Designing a minibinder against an anti-sigma factor antagonist

The binder covers a mostly helical surface on the anti-sigma factor antagonist of Desulfocurvibacter africanus, where a hydrophobic patch is bordered by charged and polar side chains. The starting design, 63 residues long, meets this surface with its second and third helices.

Target sequence: MEEFRVDTIGEARVIRFAGEITMDNAQELKNRGRQVVEGQGRAVVMDLSKVTFIDSSGIGFLIVLKSRCDEAGKRFALLSPSVQVRKTLRLVQLDAIFPVAANEGDMARILSL

Starting binder sequence: MDVEELFKLMKKLRDELKDPEYKREFDIILNFAEDLDKKGKTDPEKLDFFFRALYDFYEEVQR

Predicted structure:
């Protein structure tokens, strides 16, 4: 999983991922996401700008990541989901539940930090 | 299989998971889907999306 990176922007830890999020990698992503949530910072951002496809297993990953942030008292947002990913989020009605920043300039406002 | 039977099946699969962390992750997704159903904010197509996620998760961690 060479496309998984974590950046620090202020109080936020930004998970950068490129490629598809599917059954083939969702469990590994859940494990690595848990480690990020358990680490430093007051917010976690899932950068979806280079995510080309997400299936039901990938949606499960996002749900688990959000829930772990909630349990840890941390803020959570999605960053820059593609048109295709946004359509999937709307289909399963997660678009109203996940805060979405269109770009990094919007992150502070969306995270309410 | 109707929606109530599918939820019962998913709870059975959850109870078969031995790793506490996998069981917790499974339960998080299951409770999310159940909450949508109870609030009337979902339909069979949306629930099927979650049931597929749960089944794929179960099969992945059982290997």
């Amino acid at each position: 999983m060479e496309e998984f990176r974590v950046d620090t922007i202020g109080e936020a830890r930004v998970i950068r991922f490129a490629g598809e999020i599917t059954m083939d990698n969702a469990q590994e992503l859940k494990n690595r996401g848990r480690q990020v949530v358990e680490g430093q910072g007051r917010a976690v951002v899932m950068d979806l700008s280079k995510v080309t496809f997400i299936d039901s297993s990938g949606i499960g990953f996002l749900i688990v990541l959000k829930s772990r942030c909630d349990e840890a008292g941390k803020r959570f947002a999605l960053l820059s989901p593609s048109v295709q990913v946004r359509k999937t989020l709307r289909l399963v009605q997660l678009d109203a539940i996940f805060p979405v920043a269109a770009n990094e300039g919007d992150m502070a406002r969306i995270l309410s930090l | 299989m109707d929606v109530e039977e599918l939820f019962k099946l998913m709870k059975k699969l959850r109870d078969e998971l031995k790793d506490p962390e996998y069981k917790r992750e499974f339960d998080i997704i299951l409770n999310f889907a159940e909450d949508l159903d109870k609030k009337g904010k979902t339909d069979p197509e949306k629930l099927d999306f979650f049931f597929r996620a749960l089944y794929d998760f179960y099969e992945e961690v059982q290997r």

Nothing here is measured; every structure and outcome is a computed prediction. Each variant is made from, and compared with, the baseline, meaning the best design so far. All mutations are in the binder.

1. Problem: Assess whether the I28V/L36M/F49W variant is likely to gain or lose affinity for the target. Solution: Likely neither, so the baseline stays. On helix 3, Trp49 keeps the contacts of Phe49 and adds target Thr88 and Leu91. On helix 2, the shorter Val28 loses target Ile63, while Met36 reaches target Gln93 as binder Lys46 leaves it. These gains and losses may cancel.

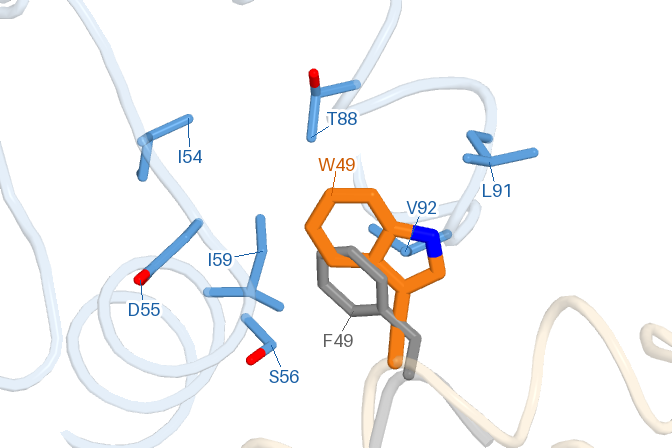
F49W, with the old side chain gray, the new one orange, and target residues including Ile59, Thr88, Leu91 and Val92 blue. The close-ups each come from a single predicted structure, whose polar contacts are dashed; the text counts only contacts that most of the models share.

2. Problem: If I introduce R24K/E45H/K46T, does predicted binding go down? Solution: No, it goes up, and this becomes the baseline. On helix 3, Lys46 lies against target Leu91 and Gln93, whereas Thr46 hydrogen-bonds to the Leu91 backbone and touches target Val92. That bond may help, though its effect is not isolated. Lys24 on helix 2 preserves the salt bridge to target Glu71, and His45 makes no lasting contact.

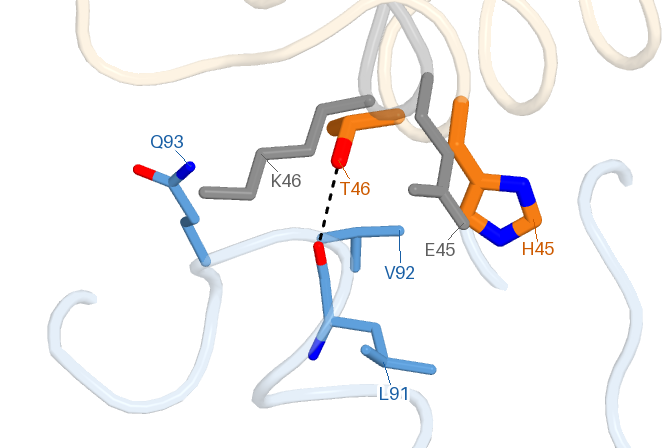
K46T and E45H with target Leu91, Val92 and Gln93.

3. Problem: Would K24L/I29M/F57L help or hurt the interaction with the target? Solution: It is predicted to hurt greatly and is dropped. Uncharged Leu24 cannot keep the salt bridge to target Glu71, a plausible cost. On helix 3, Leu57 only grazes target Gln27, against which Phe57 rests, and binder Val61 loses that contact too. Met29 covers target Gly60 and Val64 as Ile29 does.

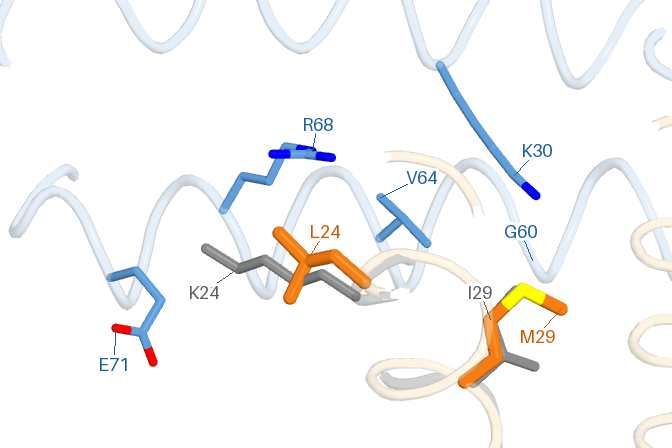
I29M and K24L with target Gly60, Val64, Arg68 and Glu71.

4. Problem: Is E21N/F49V a neutral change as far as binding goes? Solution: No, it is predicted to be beneficial, and both mutations are kept. On helix 2, Asn21 trades a salt bridge with target Arg68 for hydrogen bonds to both target Arg34 and Arg68. Val49 retains target Ser56 and Val92 but gives up Asp55 and Ile59, suggesting that this position needs no aromatic ring.

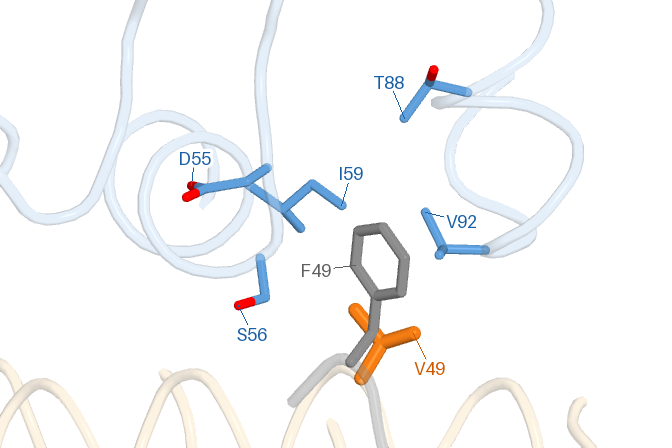
F49V with target Asp55, Ser56, Ile59 and Val92.

5. Problem: Would you expect E25H/D43N/F50L to destabilise the binder–target complex? Solution: Yes, it is likely much destabilised, so the baseline stands. The variant cannot be placed reliably, leaving its contacts unknown. In the baseline, Glu25 on helix 2 pairs with target Arg68, hydrogen-bonds to Gln27 and lies against Lys30 and Val64. Losing this acid may matter most, since loop residue Asp43 only brushes target Gln93 and Phe50 on helix 3 rests on target Ile63 alone.

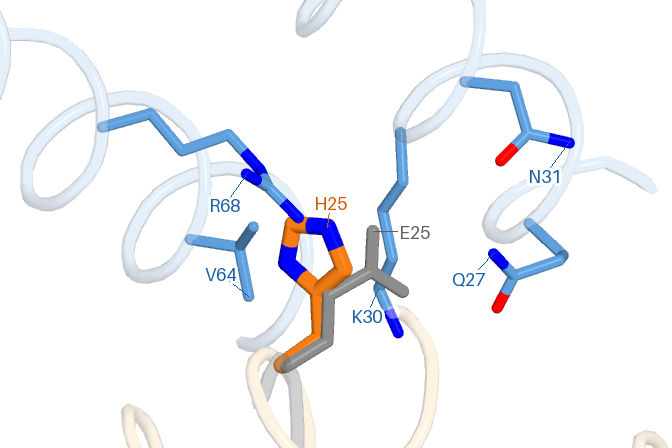
E25H, overlaid on the baseline's pose, with target Gln27, Lys30, Val64 and Arg68.

6. Problem: Assess whether the I28F/I29R/V49H variant is likely to gain or lose affinity. Solution: It is likely to lose a great deal and is discarded. No dependable binding arrangement emerges. The baseline's Ile28 and Ile29 together cover target Gly60, Ile63, Val64 and Ser67, a mostly nonpolar stretch where a ring might crowd and a buried charge would be costly. His49 also replaces a nonpolar neighbour of target Val92, so the cause remains open.

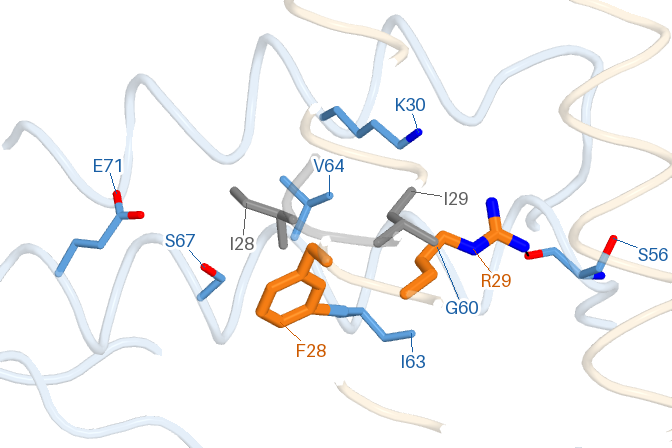
I29R and I28F with target Gly60, Ile63, Val64 and Ser67.

7. Problem: If I introduce I28F/F50Y/A53M, does predicted binding go down? Solution: Yes, it drops sharply, and the baseline remains. The variant's position on the target is uncertain. All three side chains grow where the baseline already touches the target: Ile28 and Phe50 at target Ile63, and Ala53, on helix 3, at target Ser56. Crowding at one or more sites is a reasonable inference.

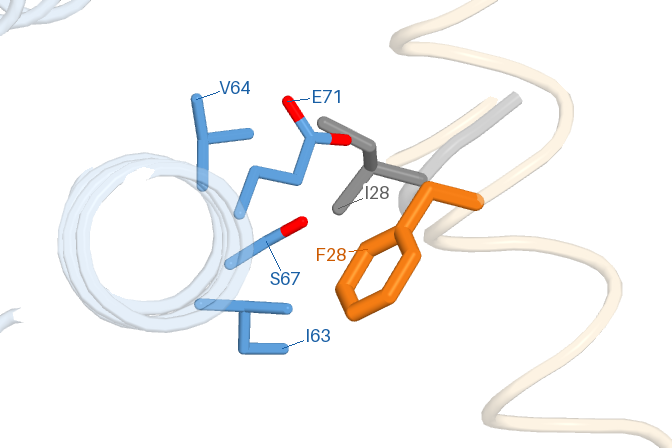
I28F with target Ile63, Val64, Ser67 and Glu71.

8. Problem: Would T42S/F50Y help or hurt the interaction? Solution: Neither, really, in the prediction, so it is not kept. Tyr50 retains target Ile63, adds Ile59 and Val92, and hydrogen-bonds to the Val92 backbone. In the loop, Ser42 loses a marginal touch on target Gln93. The extra contacts bring no evident gain, but tolerance of tyrosine points toward I28F or A53M as the trouble in variant 7.

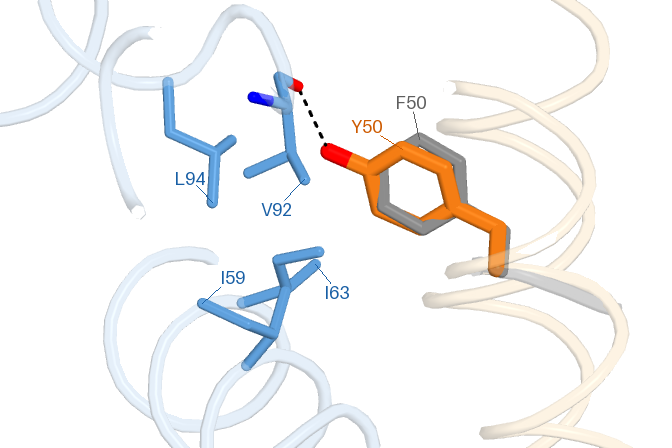
F50Y with target Ile59, Ile63, Val92 and Leu94.

9. Problem: Is E25V/F57D neutral as far as binding goes? Solution: No, it is predicted to be highly detrimental and is dropped. There is no trustworthy model of the complex, but valine cannot reproduce the salt bridge from Glu25 to target Arg68 or its hydrogen bond to target Gln27. Phe57 only skims target Gln27 and Lys30 in this baseline, so position 25 seems to have more to lose.

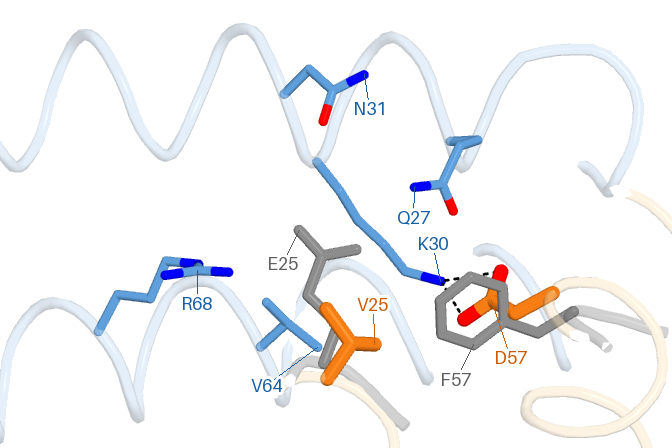
E25V and F57D with target Gln27, Lys30, Val64 and Arg68.

10. Problem: Would you expect N21W/E25Y/T46Y to destabilise the complex? Solution: Yes, severe destabilisation is predicted, and the baseline stays. The variant finds no reliable placement. Bulky rings replace Asn21, which bonds to target Arg34 and Arg68, Glu25, which also engages Arg68, and Thr46, which bonds to the backbone of target Leu91. Lost polar pairing and added bulk could both contribute.

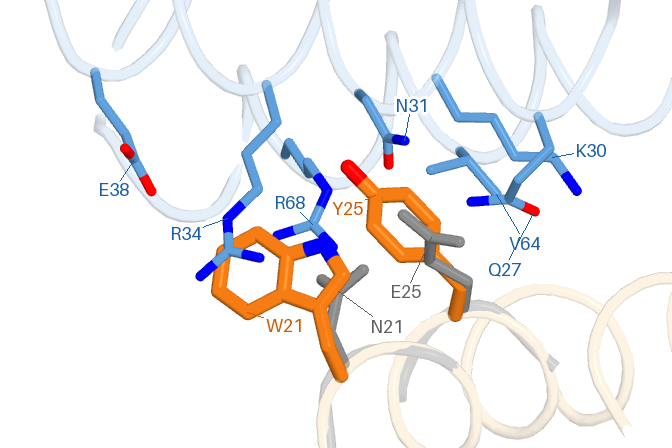
E25Y and N21W, overlaid on the baseline's pose, with target Gln27, Lys30, Arg34 and Arg68.

11. Problem: Assess whether the D43N/F57D/E59K variant is likely to gain or lose affinity. Solution: It is likely to gain, and it becomes the baseline. Asp57 turns a glancing aromatic contact into a salt bridge with target Lys30, a plausible contributor. Asn43 still only brushes target Gln93, and position 59 on helix 3 stays off the target. Binder Asn21 and Arg52 also settle against target Arg34 and Ser56, respectively. This strengthens the case against E25V in variant 9.

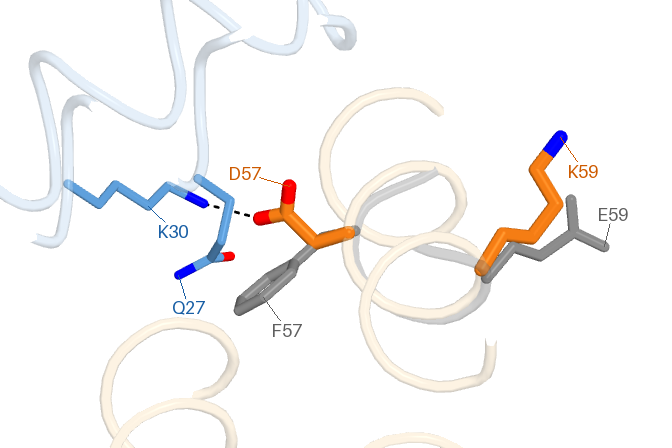
F57D and E59K with target Gln27 and Lys30.

12. Problem: If I introduce E25Y/R52V/D56A, does predicted binding go down? Solution: Yes, it falls steeply, so the variant is set aside. Its contacts cannot be assigned with confidence. On helix 3 of the baseline, Arg52 touches target Ser56 and Asp56 touches target Met23. Shortening them may matter, but the recurring suspect is removal of the acid facing target Arg68.

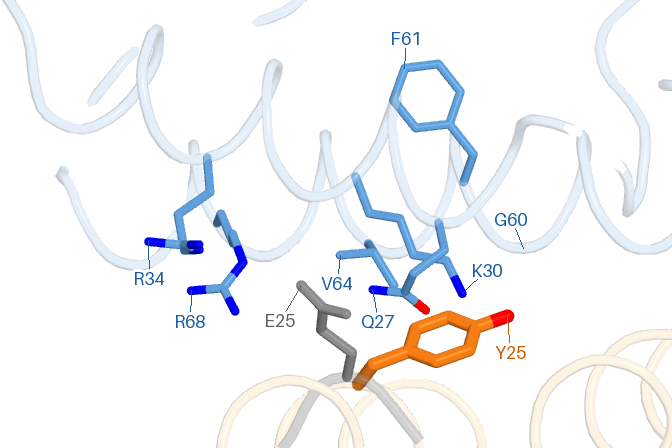
E25Y, overlaid on the baseline's pose, with target Gln27, Lys30, Val64 and Arg68.

13. Problem: Would I28V/R52A/V61I help or hurt the interaction? Solution: It is expected to hurt badly and is not kept. Val28 loses target Ile63, Ala52 hardly reaches target Ser56, and Ile61 makes no stable contact. Binder Asn21 also loses its hold on target Arg34 and Arg68. The losses may add up, but they do not clearly explain so large a drop, and I28V is tolerated in variant 1.

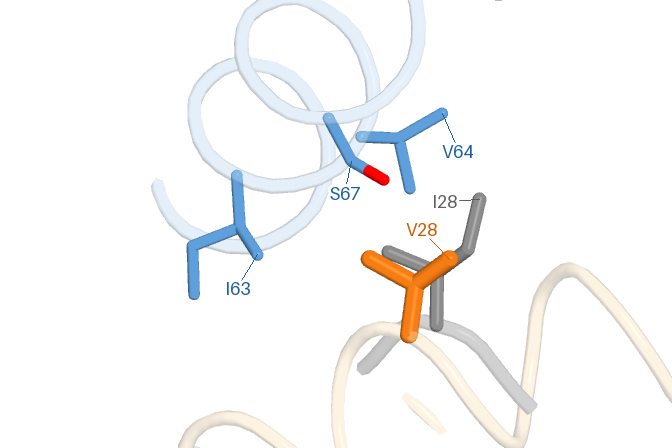
I28V with target Ile63, Val64 and Ser67.

14. Problem: Is E25D/F50L/E60Y a neutral change for binding? Solution: No, it is computed to be beneficial and becomes the baseline. Asp25 loses the hydrogen bond to target Gln27 but still meets Lys30 and Val64 and pairs with Arg68, suggesting that charge matters more than length. On helix 3, Tyr60 lies against Gln27, which Glu60 only grazes. Binder Asn43 gains a hydrogen bond to target Gln93, and Lys24 now rests on target Arg68. However, Leu50 scarcely reaches target Ile63, binder Ile28 leaves it, and Asn21 loses its hydrogen bonds. No single mutation can be credited.

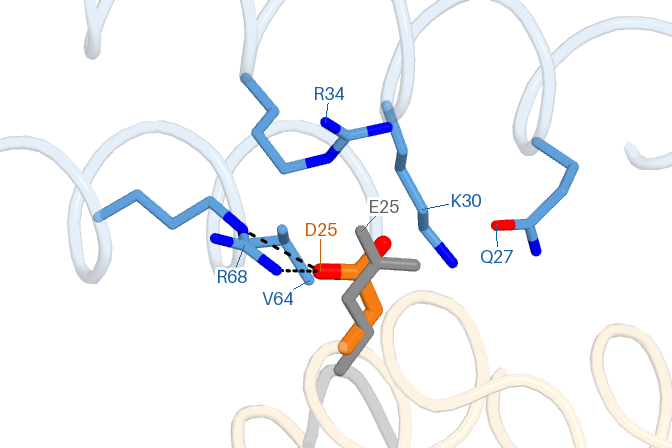
E25D with target Gln27, Lys30, Val64 and Arg68.

15. Problem: Would you expect V49A/R52D to destabilise the complex? Solution: No, stability likely stays the same, and so does the baseline. Ala49 draws back from target Ser56 and Val92, and Asp52 from Ser56, while binder Asp56 gains a hydrogen bond to target Ser57. Either that bond compensates or the lost packing may count for little.

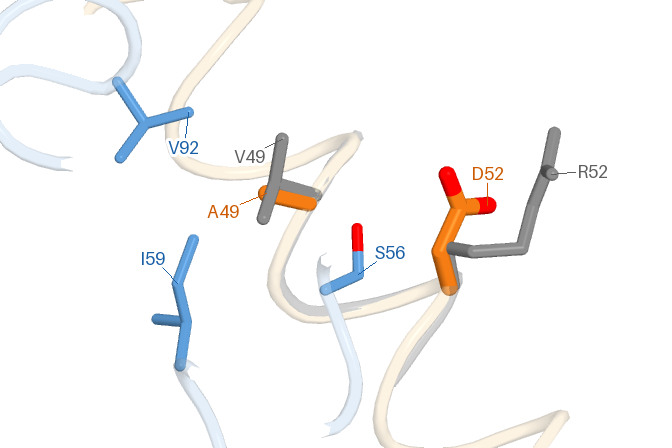
V49A and R52D with target Ser56, Ile59 and Val92.

16. Problem: Assess whether the N21E/D27A/D56N variant is likely to gain or lose affinity. Solution: Likely neither; affinity probably holds, and the baseline is unchanged. Glu21 adds salt bridges to target Arg34 and Arg68, while Asn56 keeps target Met23 and bonds to target Ser57. Position 27 on helix 2 remains out of contact. The new bonds may merely repay the cost of shedding water.

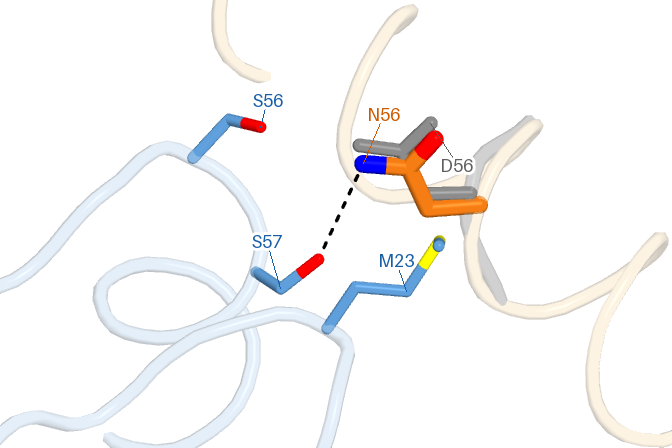
D56N with target Met23, Ser56 and Ser57.

17. Problem: If I introduce N21E/V49A/R52D, does predicted binding go down? Solution: No, it holds steady, and the baseline is retained. Glu21 again pairs with target Arg34 and Arg68, and binder Asp56 bonds to target Ser57. Ala49 and Asp52 retreat from target Ser56, and binder Thr46 stops resting on target Val92, which Ala49 still touches. The three mutated positions appear fairly permissive.

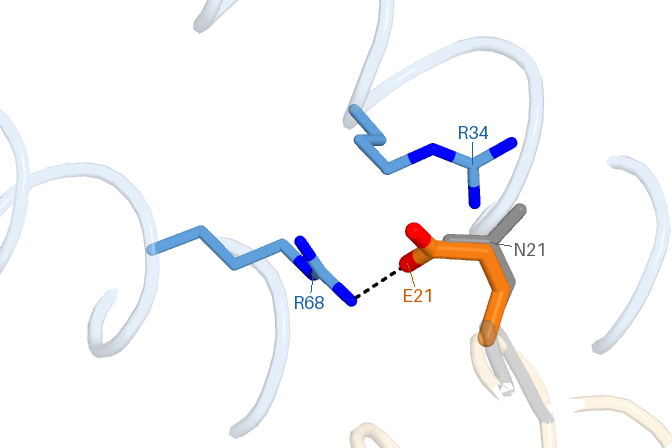
N21E with target Arg34 and Arg68.

The best design overall is variant 14, which is predicted to bind far better than the start and has a confidently modelled interface. It accumulates R24K/E45H/K46T, E21N/F49V, D43N/F57D/E59K and E25D/F50L/E60Y.

Final binder sequence: MDVEELFKLMKKLRDELKDPNYKKDFDIILNFAEDLDKKGKTNPHTLDVLFRALYDDYKYVQR

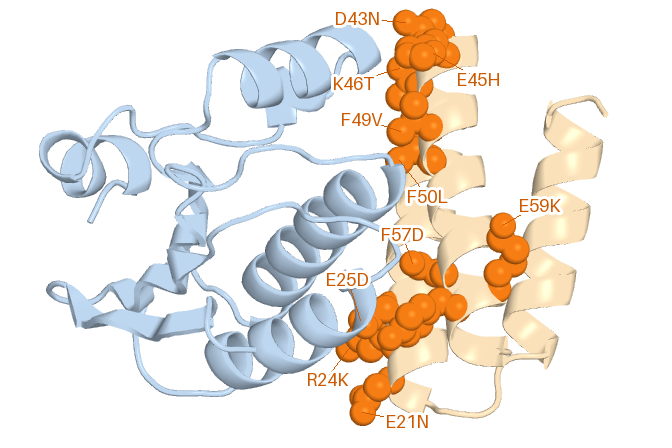
The final complex, with the target pale blue, the binder pale orange and side chains that differ from the start as orange spheres.

On helix 2, the predictions favor an acid, Asp or Glu, at position 25 facing target Arg68, and a positive residue at 24 facing target Glu71. Hydrophobic Ile28, Ile29 and Phe32 cover the patch around target Gly60, Ile63, Val64 and Leu94 in every baseline, although Phe32 is never varied.

On helix 3, they favor Thr46 bonding to the backbone around target Leu91 and Val92, Asp57 opposite target Lys30, and Tyr60 against target Gln27, with loop residue Asn43 at target Gln93. Each of these arrives alongside other mutations. There is latitude at binder positions 21 (Asn or Glu), 49 (nonpolar residues of varied size), 50 (Phe, Tyr or Leu) and 52 (Arg or Asp).

Above all, the predictions disfavor removing the acid at binder position 25. Less firmly, they argue against a ring at 28, arginine at 29, bulk at 53 and loss of the charge at 24.